# Designing a minibinder for a mosquito DUF4219 protein

The surface in question is formed mostly by two helical stretches of the target, one near each end of its sequence, along with neighboring loops. The target is a DUF4219 domain-containing protein from the Culex pipiens complex, possibly a single domain of it, and the binder is a helical protein of 93 residues.

Target: MADPKTGITRLNEANWSTWKLRMEALLDTEELWDVIEEEVPAAEQQDAVWTRKDRKARGHLIVALEDSQLRHIKGKVHARDIFGALKAHHEQAMRSVRVSLLKKMRGDGNPIPTKAN

Starting binder: QSLKEAIEFVMEYFKNDYEMMVENDASPETMERFRAIFKRFLAAVKEAENAESEEELAEALEKLLEVIDELMAAMEEVDKEMKAKRKARAANQ

All structures and effects on binding here are computed by a model, and none is measured. Each round edits the best design so far and is compared with it. At first that is the starting binder, which the model cannot place on the target with confidence.

## The binder's first and third helices

Round 1. What happens with E12L in the binder's first helix and D69S in its third?

Prediction: a loss. Two acidic side chains give way to a hydrophobic one and a small polar one. The binder's placement is uncertain before and after, so no contact explains the result.

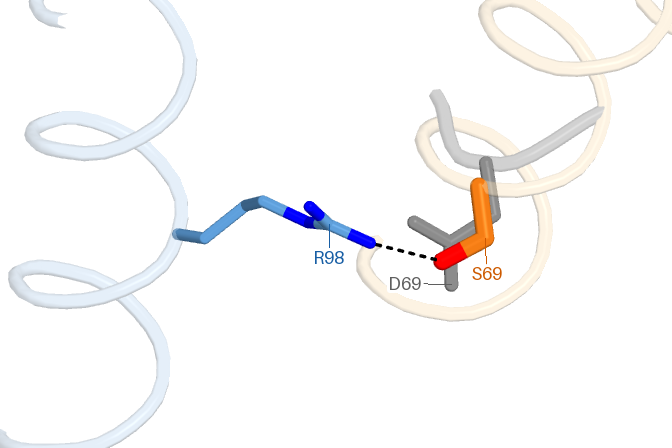
D69S near the target's R98, with the old side chain in gray, the new one in orange and target residues in blue. Dashes in these pictures mark polar contacts in a single prediction; the text follows the consensus of the predictions, so the two can differ.

Round 2. How does the binder fare with F9Y and E62M, again in the first and third helices?

Prediction: about the same. Contacts do emerge, with Y9 against the target's M94 and V97, and M62 against its M105. These hydrophobic pairings are chemically sensible, but they bring no advantage and the edits are dropped.

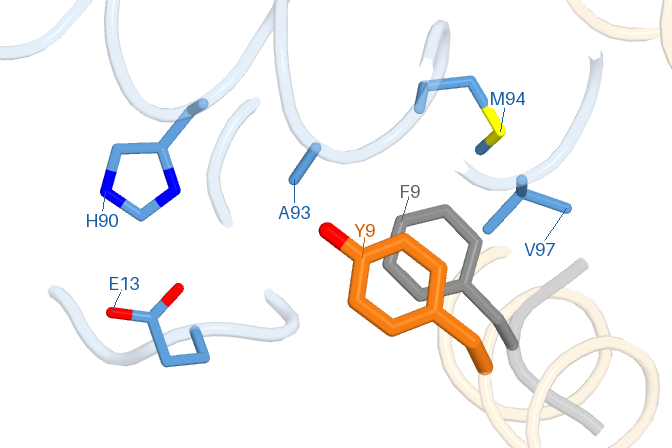
F9Y with the target's H90, A93, M94 and V97.

Round 3. What about F9H with D17Y, both in the first helix?

Prediction: the pair is expected to hurt. Histidine is a smaller, more polar ring than phenylalanine, while tyrosine replaces a charge with bulk. Without a reliable placement, neither can be singled out.

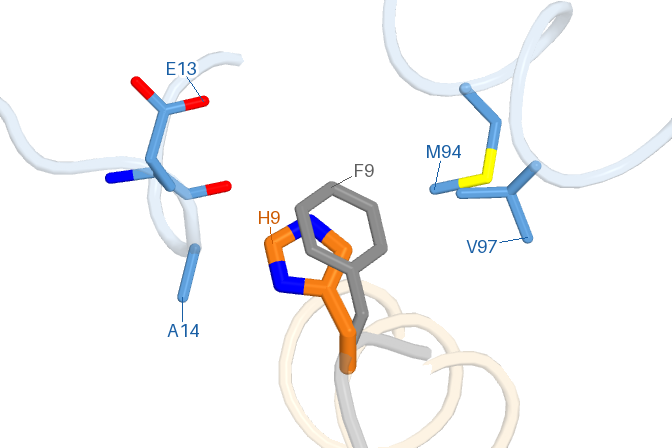
F9H beside the target's E13, A14, M94 and V97.

Round 4. Does E12D alone make a difference?

Prediction: essentially none. The binder's side chain keeps its negative charge and shortens by one carbon, and the way the two proteins meet remains unresolved.

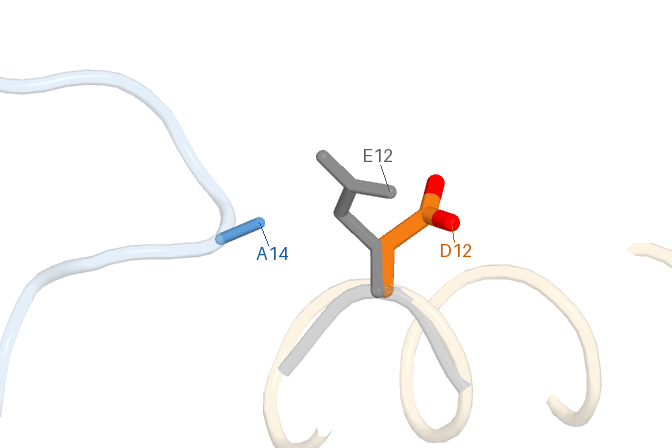
E12D near the target's A14.

Round 5. What follows from M20Q in the first helix and A58Y in the third?

Prediction: the design is less likely to bind, by the model. A hydrophobic side chain turns polar and a tiny one becomes a large ring, but there are no dependable contacts to show which matters.

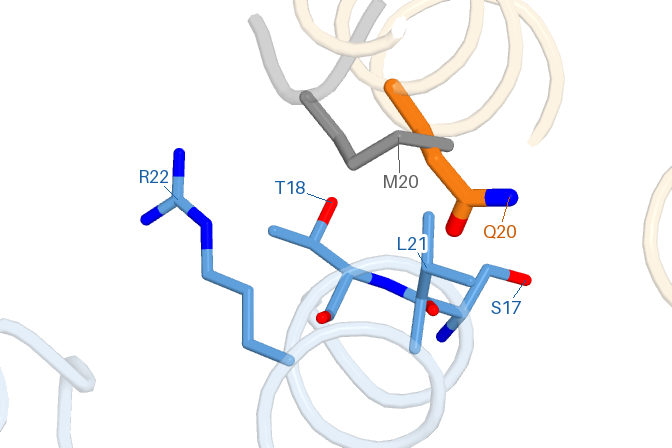
M20Q with the target's S17, T18, L21 and R22.

Round 6. Suppose the binder takes Y13Q and L65W together?

Prediction: it is predicted to bind worse. The first helix loses an aromatic ring and the third gains a very bulky one. The model still settles on no arrangement, leaving the cause open.

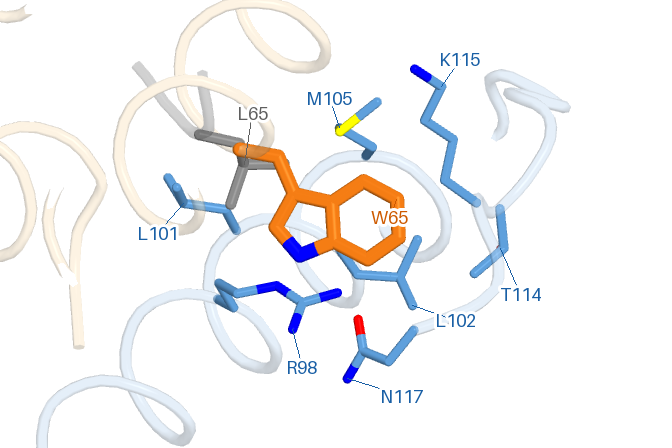
L65W among the target's R98, L101, L102 and M105.

Round 7. And F9M with N16E, both in the first helix?

Prediction: a loss. A flexible chain replaces the ring at binder position 9, and a neutral amide becomes an acid. The docking is too uncertain to explain the result.

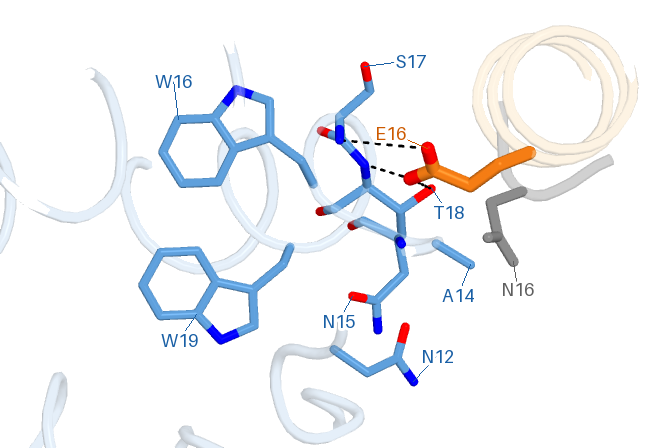
N16E near the target's A14, N15, S17 and T18.

Round 8. What does D17Y do when paired with E54V in the third helix?

Prediction: no real change. Y17 rests against the target's S17 and T18, while V54 finds no lasting partner. Since this pair is tolerated, F9H may have been the costlier edit in round 3, though it is never tested alone. The starting binder remains the best design so far.

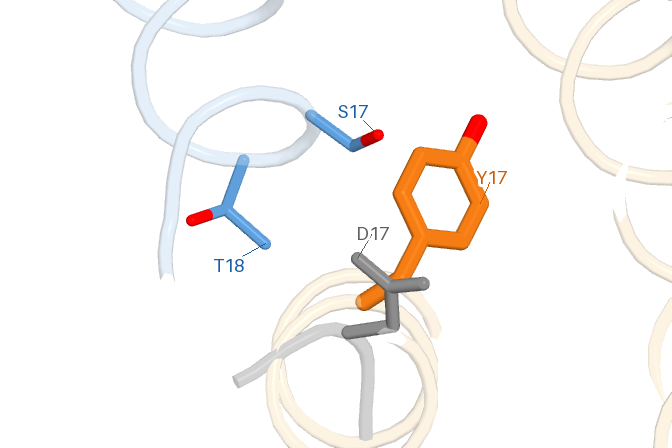
D17Y beside the target's S17 and T18.

## Around the target's A14, L21 and M94

Round 9. What comes of Y13R in the first helix and R86V in the third?

Prediction: a large gain, and both edits are carried forward. The previously unplaced binder now has defined contacts. Its R13 hydrogen-bonds to the backbone of the target's E13 and H90 and lies against A14 and M94, while its V86 meets the target's L21.

Arginine is long and can donate several hydrogen bonds, so it plausibly ties the two stretches of the target together. Valine gives leucine a hydrophobic partner. The edits arrive together, so the credit cannot be divided.

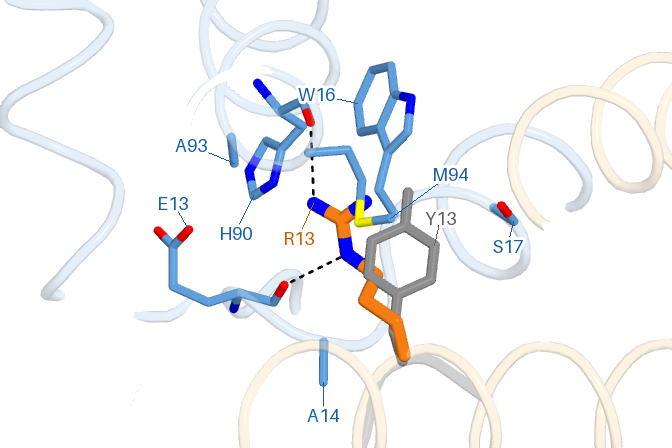
Y13R with the target's E13, A14, H90 and M94.

Round 10. How do M75Y and K83N, both in the third helix, affect this design?

Prediction: they are expected to hurt. The binder's M75 only grazed the target's S17, and Y75 lies against M94. K83 formed a salt bridge with the target's E24, which neutral N83 gives up, touching L21 instead.

The binder's R13 also loses its contact with the target's A14 and its hydrogen bond to H90. These lost interactions may outweigh the new packing, which includes the binder's V10 on the target's V97 and L64 on L101.

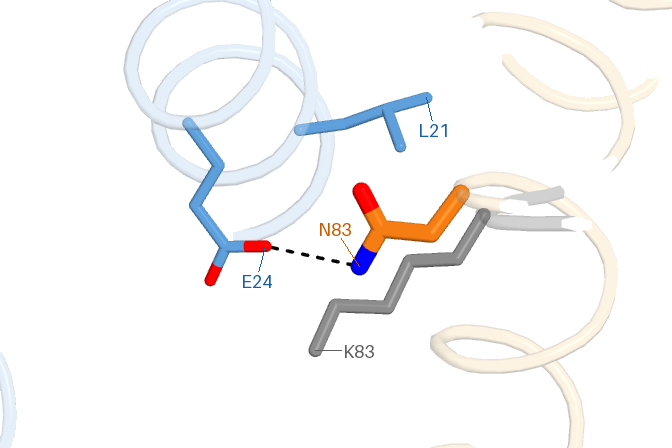
K83N beside the target's L21 and E24.

Round 11. What about S2A, in the binder's opening loop, with L61K in the third helix?

Prediction: the design is predicted to bind worse. A2 sits more fully against the target's K104 than serine did, and K61 still touches M105, as leucine did. The contacts alone do not explain the loss, although a positive charge may be unwelcome beside a methionine and a lysine.

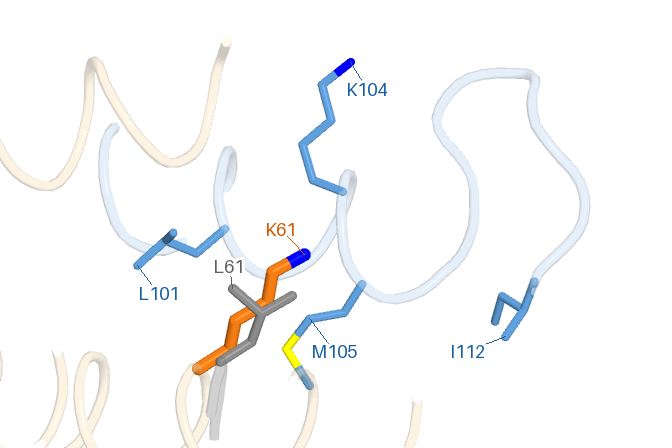
L61K with the target's L101, K104, M105 and I112.

Round 12. What does V86F do on its own?

Prediction: it makes the design less likely to bind, by the model. Valine touched only the target's L21, whereas phenylalanine also reaches R22 and A25. Touching more residues does not guarantee a better fit, and this spot may suit a compact side chain.

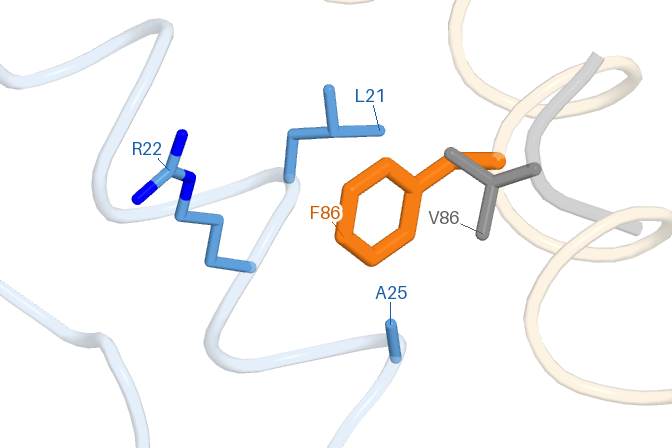
V86F against the target's L21, R22 and A25.

Round 13. What if two charges are reversed, with E49R in the second helix and E52K in the following loop?

Prediction: little changes, and the edits are not kept. Neither position holds a steady contact with the target before or after, which probably explains the indifference. The binder's L3 picks up the target's K104, to no evident benefit.

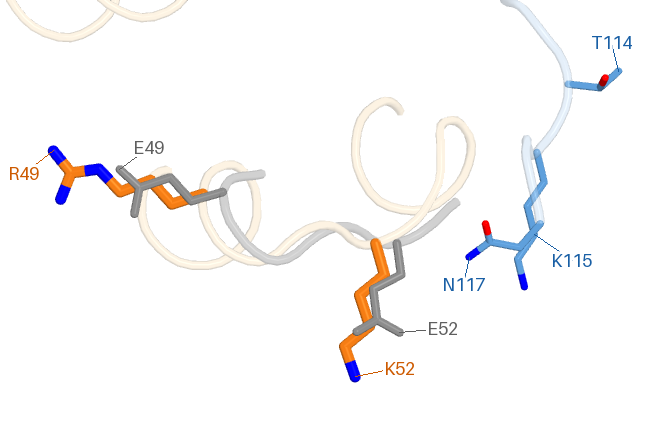
E49R and E52K, shown with the target's T114, K115 and N117.

Round 14. How does R13M fare alongside E52W?

Prediction: a loss. M13 stays against the target's M94 but loses A14, and its side chain cannot make arginine's hydrogen bonds to the backbone of E13 and H90. The binder's D17 also loses its bond to the target's S17, although N16 gains one to the backbone of A14. W52 stays clear of the target, making position 13 the likelier cause, though the pair does not prove it.

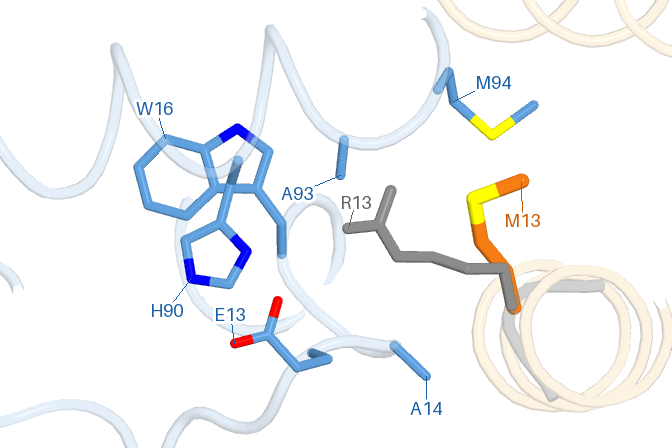
R13M with the target's E13, A14, H90 and M94.

## Along the target's V97 to M105 and S17 to R22

Round 15. What is the effect of F9I with E23M, both in the first helix?

Prediction: a large loss. F9 covered the target's A93, M94 and V97, while I9 keeps only V97. E23 formed a salt bridge with the target's R22, which M23 merely brushes. The binder's R13 also loses its bond to the target's H90, and M20 slips off S17.

Either edit could be responsible. Still, histidine, methionine and isoleucine at position 9 all appear in losing pairs, and tyrosine in a neutral one, suggesting a preference for a broad six-membered ring.

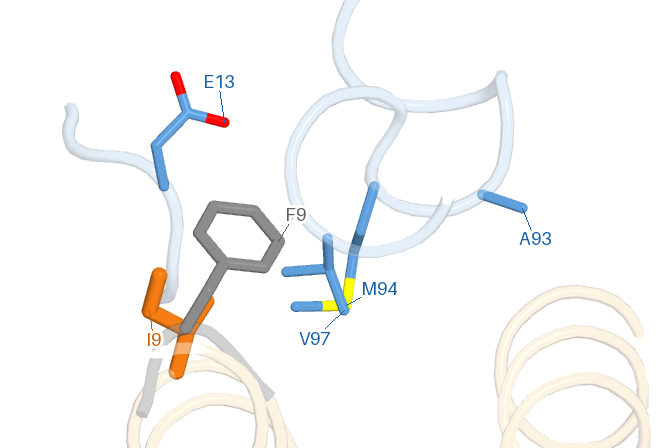
F9I beside the target's E13, A93, M94 and V97.

Round 16. What does A6L do, near the start of the first helix?

Prediction: it is expected to help, and it joins the best design so far. Alanine hardly reached the target's V97 and L101. Leucine nestles against both, as well as S100 and K104, apparently filling a largely hydrophobic space. The binder's L3 also meets the target's K104, though that contact brought no gain in round 13.

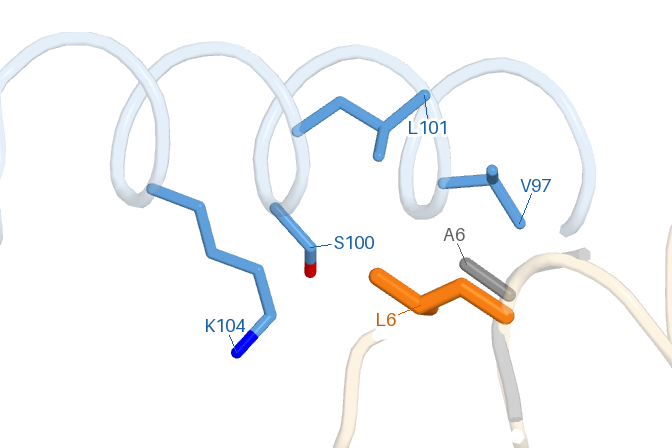
A6L among the target's V97, S100, L101 and K104.

Round 17. And M20S alone, further along the same helix?

Prediction: the design is predicted to bind far worse. Methionine stretched across the target's S17, T18 and L21, and serine reaches only T18. Glutamine here was also part of a losing pair in round 5, so the position seems to need both length and hydrophobic character.

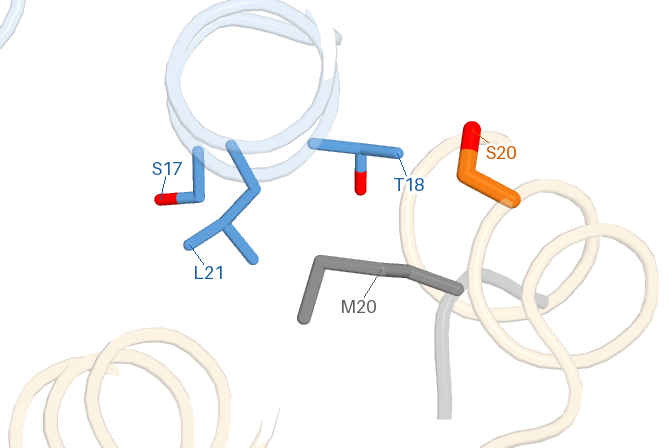
M20S with the target's S17, T18 and L21.

Round 18. What happens with L65V and A90I, both in the third helix?

Prediction: a gain, and both edits are kept. V65 retains leucine's contacts with the target's R98, L101 and L102 but gives up M105. A90 had no steady partner, and I90 lightly touches the target's A25 and T29. Elsewhere, the binder's L57 comes to rest on the target's I112.

A smaller residue at 65 may let the helix settle more comfortably, which would fit the loss with tryptophan in round 6. Neither round isolates that position, however.

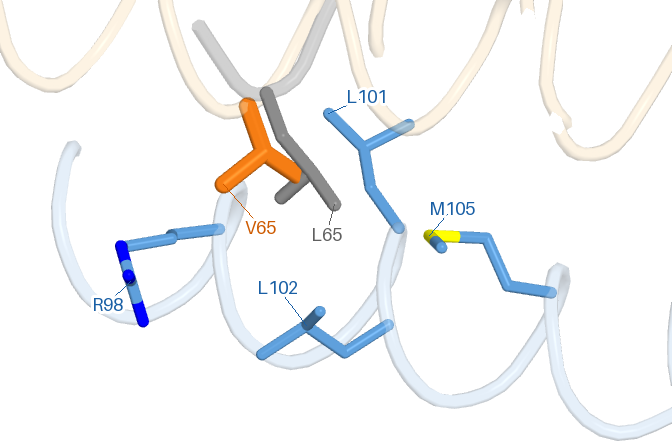
L65V with the target's R98, L101, L102 and M105.

Round 19. How does N24Y, in the first helix, compare?

Prediction: about level, so it is not kept. Asparagine skimmed the target's L21, while tyrosine lies against R22 and hydrogen-bonds to it. The binder's V86 also reaches the target's R22, and K87 forms a salt bridge with D28. But the binder's M20 loses the target's S17 and M82 loses L21, so the changes may simply cancel.

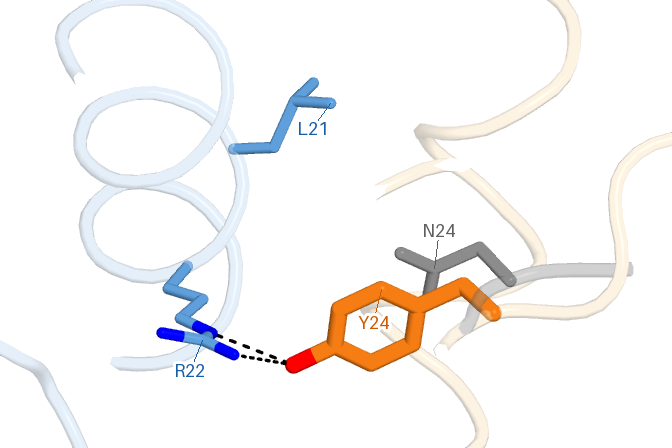
N24Y beside the target's L21 and R22.

## The whole interface

The best design overall comes from round 18 and carries A6L, Y13R, L65V, R86V and A90I. It is predicted to bind far better than the starting binder, and the model places it with confidence.

Final binder: QSLKELIEFVMERFKNDYEMMVENDASPETMERFRAIFKRFLAAVKEAENAESEEELAEALEKLVEVIDELMAAMEEVDKEMKAKVKARIANQ

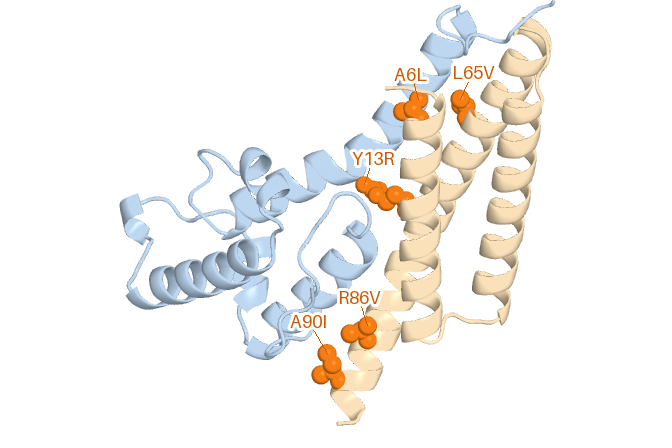
The final complex, with the target in pale blue, the binder in pale orange and side chains that differ from the start as orange spheres.

What does this target want from a binder? The predictions favor hydrophobic side chains along its helix from A93 to M105. From the binder's first helix, that means leucine at 6 and an aromatic ring at 9. From the third, L61, V65, I68 and M72 complete the cover.

On the target's other stretch, the predictions favor a long hydrophobic residue at binder position 20 and a compact one at 86, both against L21. Between the stretches, they favor arginine at 13, bonding to the backbone of the target's E13 and H90. The binder's N16 and D17 add hydrogen bonds to the target's T18 and S17.

Complementary charges flank this packing, pairing binder E23 with target R22, D69 with R98, D79 with K20 and K83 with E24. None is tested alone, but every round that removes one is a predicted loss.

The predictions most clearly discourage serine at binder position 20 and phenylalanine at 86. With less certainty, they argue against losing the ring at 9 or the arginine at 13, and against lysine at 61 or tryptophan at 65. They favor side chains sized to their place, since extra contacts alone often bring no predicted gain.